Q: An arginine juts from a helix of the target, an ABM domain-containing protein from Devosia, and a nanobody is modelled against it.

The target is: MILRQWSARIRTADEARYVAYIEETGAAHYAATDGNLGFQILTSAEADGISTITTLSWWTDLAAVKRFAGEDYQRAQYYPEDDAFLVERTEFVQHHLVRASAMGGVR

The starting nanobody is: EVKLVESGGGLVQPGGSLRLSCAASGSISSLLIMGWYRQTPGKQRDLVADILIGGSTYYGDSVKGRFTISRDNTKNTVYLQMNSLKPEDTAVYYCYGKDSDRRDYWGQGTQVTVSS

In silico complex, binder last:
Amino acid sequence: MILRQWSARIRTADEARYVAYIEETGAAHYAATDGNLGFQILTSAEADGISTITTLSWWTDLAAVKRFAGEDYQRAQYYPEDDAFLVERTEFVQHHLVRASAMGGVR
Amino acid sequence: EVKLVESGGGLVQPGGSLRLSCAASGSISSLLIMGWYRQTPGKQRDLVADILIGGSTYYGDSVKGRFTISRDNTKNTVYLQMNSLKPEDTAVYYCYGKDSDRRDYWGQGTQVTVSS
């Protein structure tokens, strides 16, 4: 199982709107990709009205990640609309091998 | 400089409909976000709806299912169709835009009054 992690920085005031945008666009793409096991969208407010936004997505294997992101899967891809939100963007997406997991009754 | 000009406000009875329009003028080829906020006296501006240049829409919870936002990118114009209007929809409605440099633009506002 592979965890794909993307992070960027946005204005804190834009958290709700950008989360909704990612959920609308990214969630449909995750759901359409065979081998996606789920996702989470995270925000963390920083100083100066800036927030870190993070997407976490879980995949059965690397082949599933490549179905989602293509052969250049480690490079982040952006749409024109992201320029309205992103104060800072990352070039690369992190991939982790999940070695252990447990998740309780999340409501 | 970008200017936003609203039209279509007014007085309407509960259950009625209004259509707001907002045209953007000036050196604008890339308002990535267009939409409306509304404000009642003594309160902050609340997002009513917005639409991204690619067509993605977002609605405030109180207007979902009653209001429809659309845009014509060739005219740099955004529309808000407001159906099933309620007294609580009474507010000043502000046209809103955001460009690729994250600059915010605001119209002067148009009054919408829902009263019997």
């Amino acid at each position: 199982m592979i965890l794909r992690q993307w992070s960027a920085r946005i204005r804190t005031a834009d958290e709700a709107r950008y989360v909704a945008y990612i959920e609308e666009t990214g969630a449909a793409h995750y759901a359409a990709t065979d081998g996606n096991l789920g996702f989470q969208i995270l925000t963390s407010a920083e100083a100066d009205g800036i927030s870190t936004i993070t997407t976490l997505s879980w995949w059965t294997d690397l082949a599933a990640v490549k179905r989602f992101a293509g052969e250049d899967y480690q490079r982040a891809q952006y749409y024109p609309e992201d320029d309205a939100f992103l104060v800072e963007r990352t070039e690369f997406v992190q991939h982790h091998l999940v070695r252990a997991s447990a998740m309780g009754g999340v409501r | 400089e970008v200017k936003l000009v609203e039209s279509g406000g007014g007085l309407v009875q509960p259950g009625g409909s209004l259509r707001l329009s907002c045209a953007a003028s000036g050196s604008i080829s890339s308002l990535l976000i267009m939409g409306w906020y509304r404000q009642t006296p003594g309160k902050q501006r609340d997002l009513v709806a917005d639409i991204l240049i690619g067509g993605s829409t977002y609605y405030g919870d109180s207007v979902k299912g009653r209001f429809t936002i659309s845009r014509d990118n060739t005219k740099n114009t955004v529309y808000l169709q407001m159906n099933s209007l309620k007294p609580e929809d009474t507010a000043v409605y502000y046209c809103y835009g955001k460009d690729s440099d994250r600059r915010d633009y605001w119209g002067q506002g148009t009054q919408v009054t829902v009263s019997s």

What surrounds that arginine?

A: It is the target's R17, on a helix with D14, A20, Y21 and E24. A second helical stretch presents E81, D83, A84 and F85, while R11 on a strand and L86 and V87 in a loop complete the site. Every structure and effect here is computed, with no experimental confirmation.

Q: The first swap in the binder is Y58K, in CDR2, where the tyrosine rests against the target's R17 and A20. Does it improve binding, or is it a liability?

A: It's predicted to be a serious liability. The variant has no reliable placement on the target. Plausibly, lysine gives up the ring's packing and brings a positive charge beside the arginine.

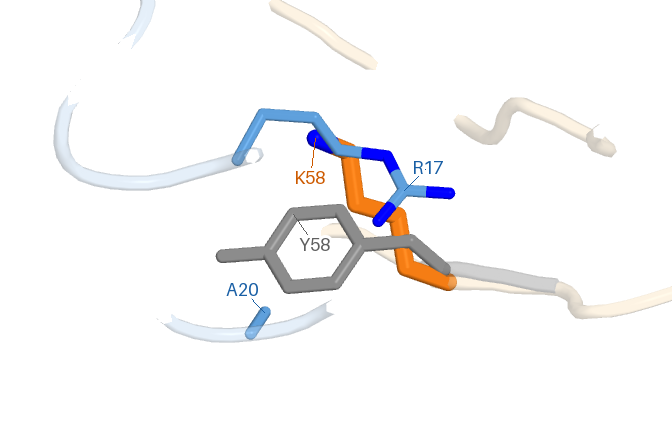
Y58K laid onto the earlier pose, with the old side chain gray, the new one orange and the target's R17 and A20 blue. The close-ups each come from a single predicted structure, whose polar contacts are dashed; a bond that most other predictions lack is treated as absent in the text.

Q: The binder's S100, in CDR3, only grazes the target's D83. Summarise the consequence of S100Y.

A: Greatly reduced binding is predicted, with no dependable pose. So faint a contact doesn't explain the loss, though the loop may need a small residue here.

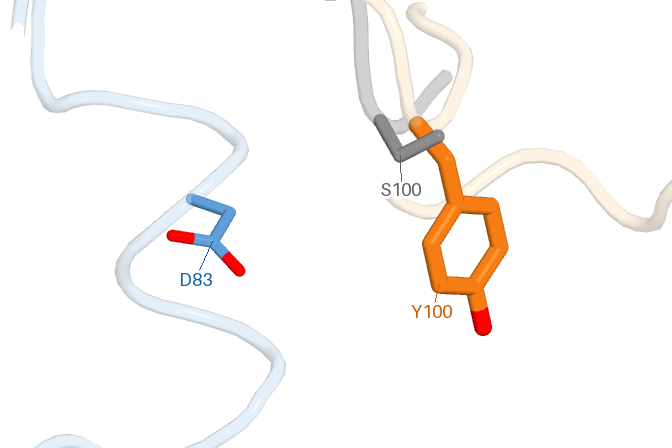
S100Y beside the target's D83.

Q: L32Q comes with L52D. In CDR1, L32 lies against the target's D83 and A84; in CDR2, L52 meets its R17, Y21 and E81. How would you characterise the impact on the bound state?

A: The modelled bound state is strongly destabilised, and its arrangement becomes uncertain. Both leucines turn polar, and the aspartate could repel the target's E81, but their effects can't be separated.

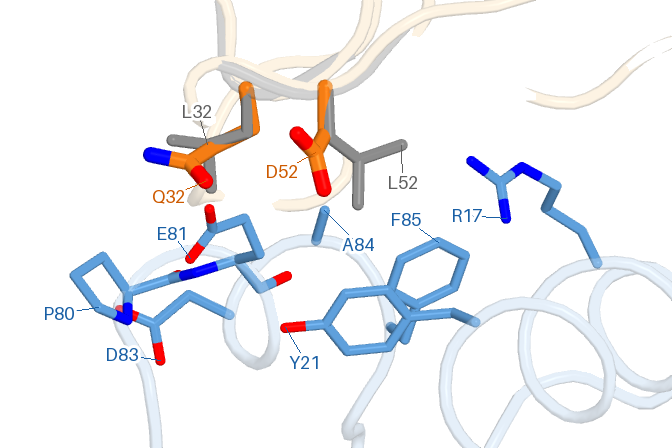
L32Q and L52D laid onto the earlier pose, with target residues including R17, Y21, E81, D83 and A84.

Q: Back at the binder's S100, with its light touch on the target's D83, how does S100L look for binding?

A: Poor; predicted binding deteriorates sharply, and no trustworthy pose emerges. An aromatic and an aliphatic replacement both fail, suggesting that serine's small size or polarity matters.

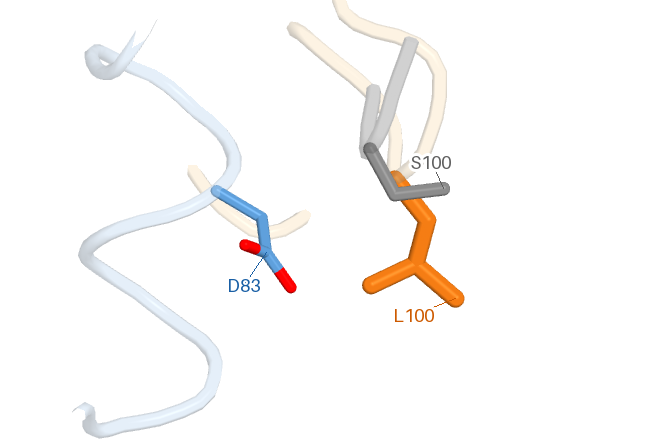
S100L beside the target's D83.

Q: Next are D50M and G54Y together. D50 forms a salt bridge with the target's R17, and G54 a backbone hydrogen bond to its E81. Would passing over this variant mean missing a better binder?

A: No, computed binding declines steeply, leaving the pose unresolved. Methionine cannot pair with arginine's charge, and tyrosine may strain a turn suited to glycine. Either could be responsible.

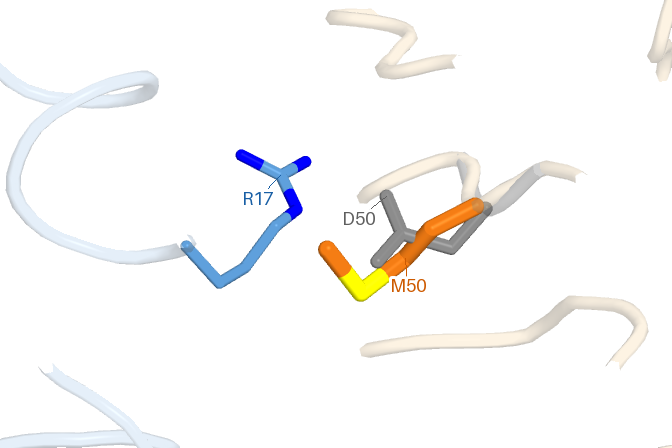
D50M laid onto the earlier pose, near the target's R17.

Q: D50L replaces that same partner of the target's R17, while S100H replaces the serine skimming its D83. True or false: this variant binds less tightly than the best design so far.

A: True, it's expected to bind far less tightly, and it can't be placed with confidence. Losing the salt bridge is one likely cost, but larger residues at binder position 100 also fare badly alone.

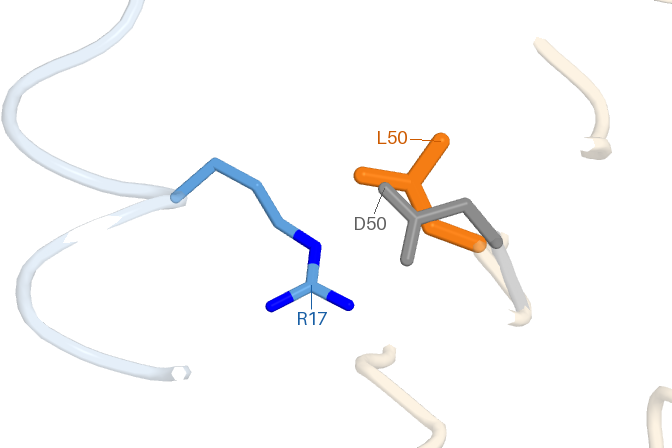
D50L laid onto the earlier pose, near the target's R17.

Q: Now T57I with Y58N. T57 hardly reaches the target's R17 and E24, while Y58 covers its R17 and A20. Is the pair an improvement or a liability?

A: A liability in the prediction, so the starting design stays. I57 remains peripheral, and N58 keeps the target's R17 but loses A20. Asparagine probably offers less packing surface than the ring, though T57I may contribute.

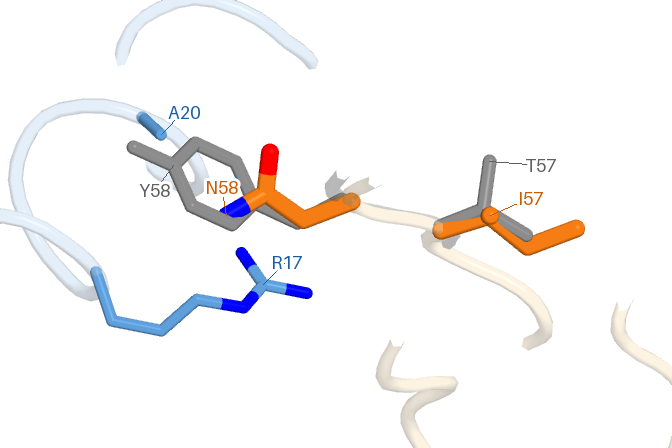
T57I and Y58N with the target's R17 and A20.

Q: The next round combines I53T and R102I. In CDR2, I53 leans on the target's E81. In CDR3, R102 lies against the target's A84, F85 and V87 and hydrogen-bonds to its L86 backbone. What is the consequence for binding?

A: Enhanced binding is predicted, and both swaps carry forward in the best design so far. T53 hydrogen-bonds to the target's E81. I102 makes a backbone hydrogen bond to the target's R11 and nestles against R11, A84, L86 and V87. Elsewhere, the binder's S56 and K98 gain hydrogen bonds to the target's R17 and A84 backbone, respectively. A hydroxyl suits glutamate, and removing a positive charge near the target's R11 may ease repulsion, but neither swap can be credited alone.

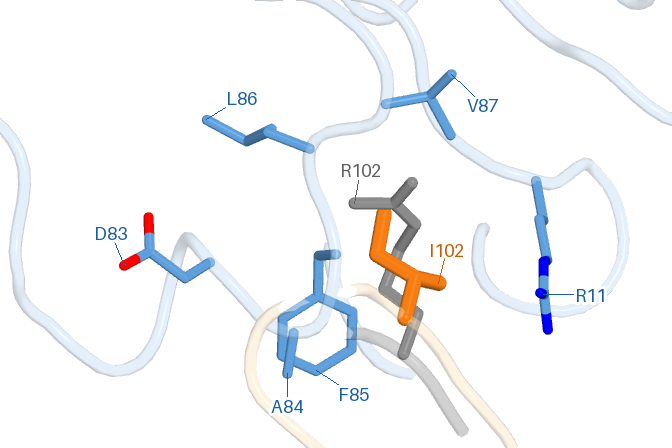
R102I among the target's R11, D83, A84, F85, L86 and V87.

Q: In this design, L52 touches the target's Y21 and E81. What does L52A do to the bound state?

A: It is greatly destabilised in the model. A52 reaches only the target's E81. The binder's I33 also loses the target's A84, and the new hydrogen bonds from S56 and K98 disappear. Alanine probably leaves a gap that unsettles its neighbours.

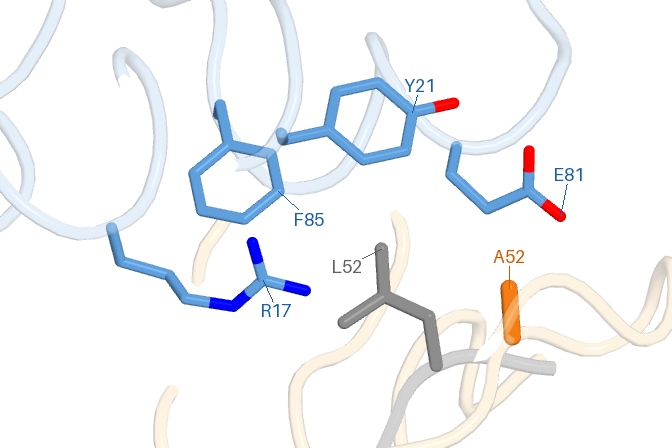
L52A with the target's R17, Y21, E81 and F85.

Q: The binder's D101, in CDR3, just brushes the target's D83. How does D101E look?

A: Unremarkable, with predicted binding about unchanged, so D101 stays. Glutamate makes the same marginal contact with the same charge, which probably explains the indifference.

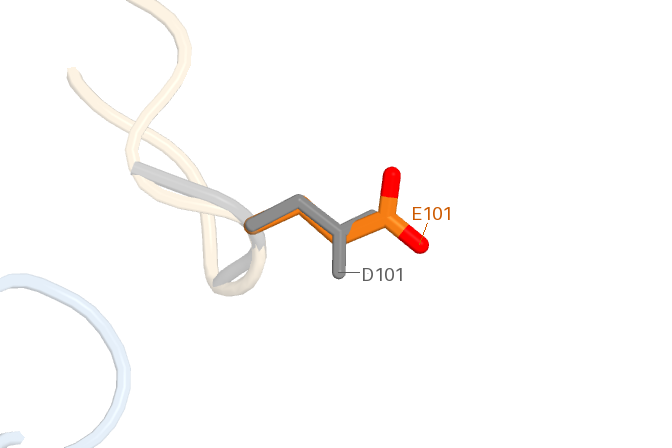
D101E, with no target residue close enough to draw.

Q: D50E and G54L alter the residues supplying the salt bridge to the target's R17 and a backbone hydrogen bond to its E81. Would I miss a better binder by skipping this pair?

A: No, predicted binding falls a long way, with no convincing pose. Keeping the negative charge isn't enough in this pair. Glutamate may be too long, or leucine may not fit where glycine does.

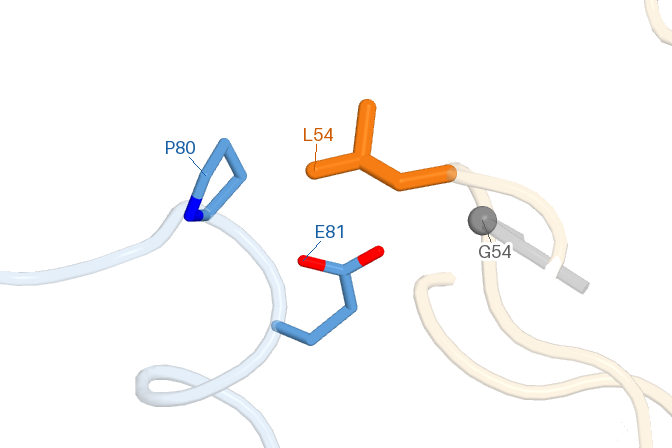
G54L beside the target's P80 and E81.

Q: Take L52N with T53W. L52 sits against the target's Y21 and E81, and T53 hydrogen-bonds to that glutamate. True or false: the variant binds less tightly.

A: True, and by a wide computed margin. Its placement is too uncertain to read contacts from. Asparagine may pack poorly, while tryptophan trades a hydroxyl for considerable bulk.

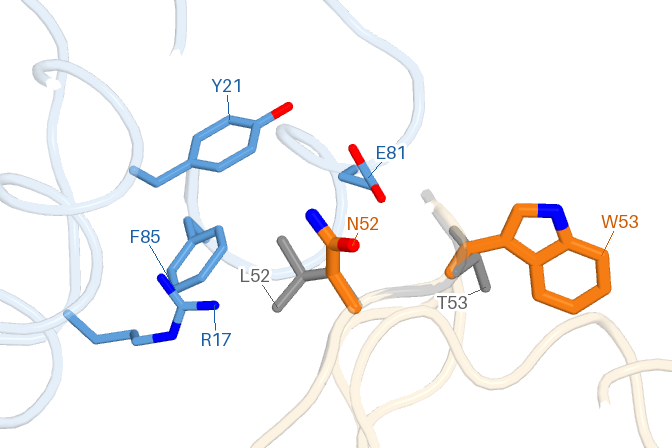
L52N and T53W laid onto the earlier pose, with the target's R17, Y21, E81 and F85.

Q: The binder's L32 now contacts the target's E81, D83 and A84. Does L32D help binding or hinder it?

A: It's predicted to hinder it. D32 retains only the target's A84, and the binder's T53 and S56 lose hydrogen bonds to the target's E81 and R17. A carboxylate facing two acidic residues is probably repelled.

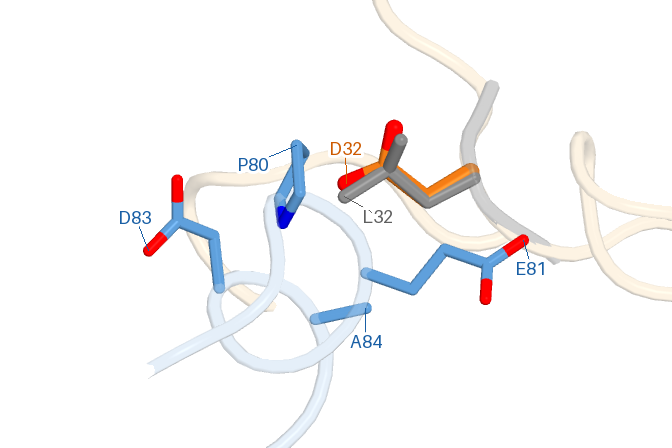
L32D with the target's P80, E81, D83 and A84.

Q: The binder's T53 and G54 both hydrogen-bond to the target's E81. Sum up the effect of T53K with G54K.

A: Much weaker predicted binding. K53 finds no lasting contact, and K54 merely rests against the glutamate. The binder's S56 and K98 also lose their bonds to the target's R17 and A84. Opposite charge apparently can't replace the close fit of these small residues.

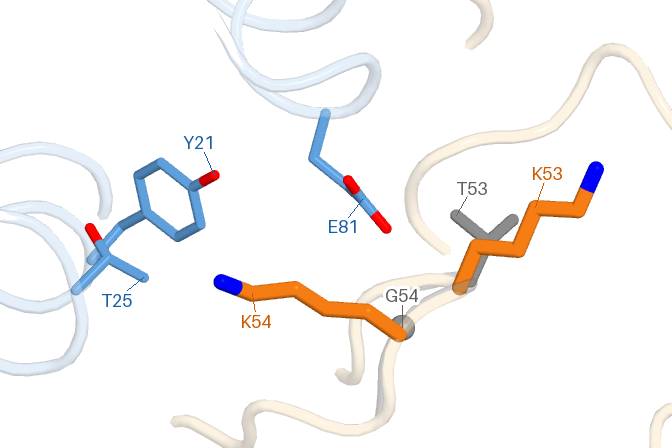
T53K and G54K with the target's Y21, T25 and E81.

Q: I102 touches the target's R11, A84, L86 and V87, with a backbone hydrogen bond to that arginine. How does I102L affect the bound state?

A: Its modelled stability is essentially unaltered, and I102 stays. L102 keeps the backbone bond and meets the target's A84, F85 and V87, while the binder's L52 picks up the target's R17. This patch seems to accept either aliphatic shape.

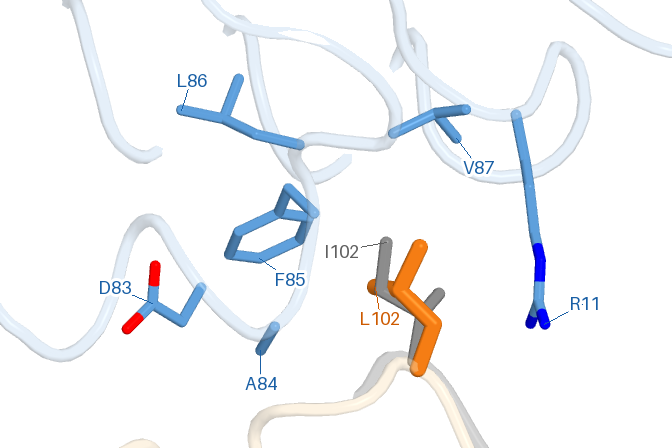
I102L among the target's R11, D83, A84, F85, L86 and V87.

Q: How does L52Y look, replacing the leucine against the target's Y21 and E81?

A: Poor; computed binding deteriorates badly. Y52 reaches the target's R17, Y21, E81 and F85, and the binder's K98 also meets that phenylalanine. Yet the hydrogen bonds from S56 to the target's R17 and from K98 to its A84 vanish. The ring may wedge the surfaces out of alignment despite touching more.

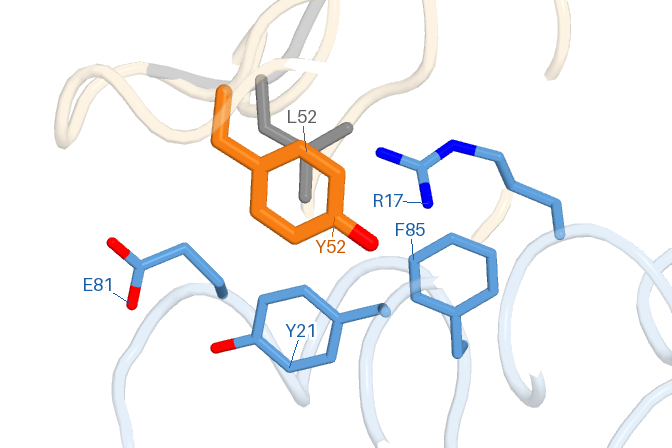
L52Y with the target's R17, Y21, E81 and F85.

Q: I33, in CDR1, rests on the target's A84 and F85. Would passing over I33L mean missing a better binder?

A: Yes, keep it; it's predicted to bind better and becomes the best design so far. L33 itself touches only the target's F85, but the binder's L52 and I102 now reach that ring too, and L52 adds the target's R17. The different branching probably lets neighbouring side chains settle more closely.

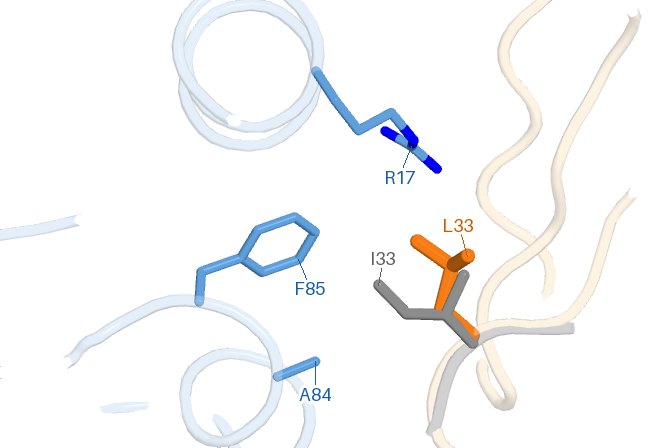
I33L with the target's R17, A84 and F85.

Q: S56, in CDR2, hydrogen-bonds to the target's R17 and E24 and lies against its Y21. True or false: S56K binds less tightly than the best design so far.

A: True, far less tightly by prediction, so S56 stays. K56 touches the target's T25 instead. The binder's L52 loses the target's R17 and F85, and T53 loses a backbone hydrogen bond to its E81. Lysine seems too long for serine's niche, and the nearby arginine may repel it.

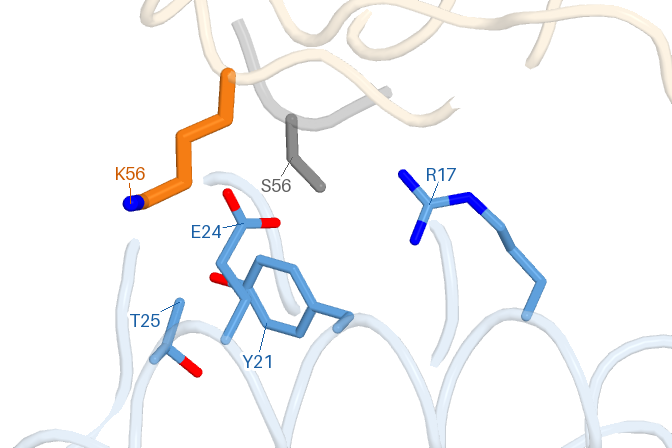
S56K with the target's R17, Y21, E24 and T25.

Q: Which design comes out best overall?

A: The one carrying I33L, I53T and R102I. It has a confidently modelled interface and is predicted to bind far better than the start.

Its sequence is: EVKLVESGGGLVQPGGSLRLSCAASGSISSLLLMGWYRQTPGKQRDLVADILTGGSTYYGDSVKGRFTISRDNTKNTVYLQMNSLKPEDTAVYYCYGKDSDIRDYWGQGTQVTVSS

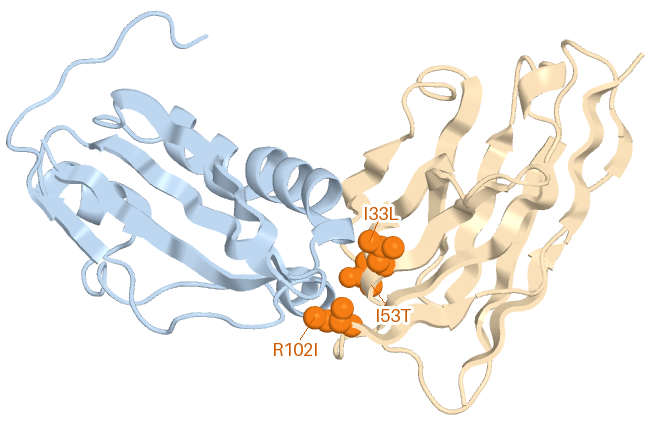
The final complex, with the target pale blue, the binder pale orange and the side chains from I33L, I53T and R102I as orange spheres.

Q: What does this target want from a binder?

A: The predictions favour aliphatic side chains around the target's F85: leucine at binder positions 33 and 52, and isoleucine or leucine at 102, with L32 covering the target's D83 and A84. Fit matters especially at binder position 52, where both alanine and tyrosine do badly.

Around the target's R17, the favoured binder offers D50 for a salt bridge, Y58 for aromatic packing and a small S56 for hydrogen bonds. Its compact T53 and G54 hydrogen-bond to the target's E81, although binder positions 50, 53 and 54 change only in pairs, leaving their separate needs less certain. The binder's K98 and D104, never swapped, form salt bridges with the target's D14 and R11.

In the binder, the predictions argue against lysines along this part of CDR2, an acid at position 32, and bulk in place of S100 or, more tentatively, G54.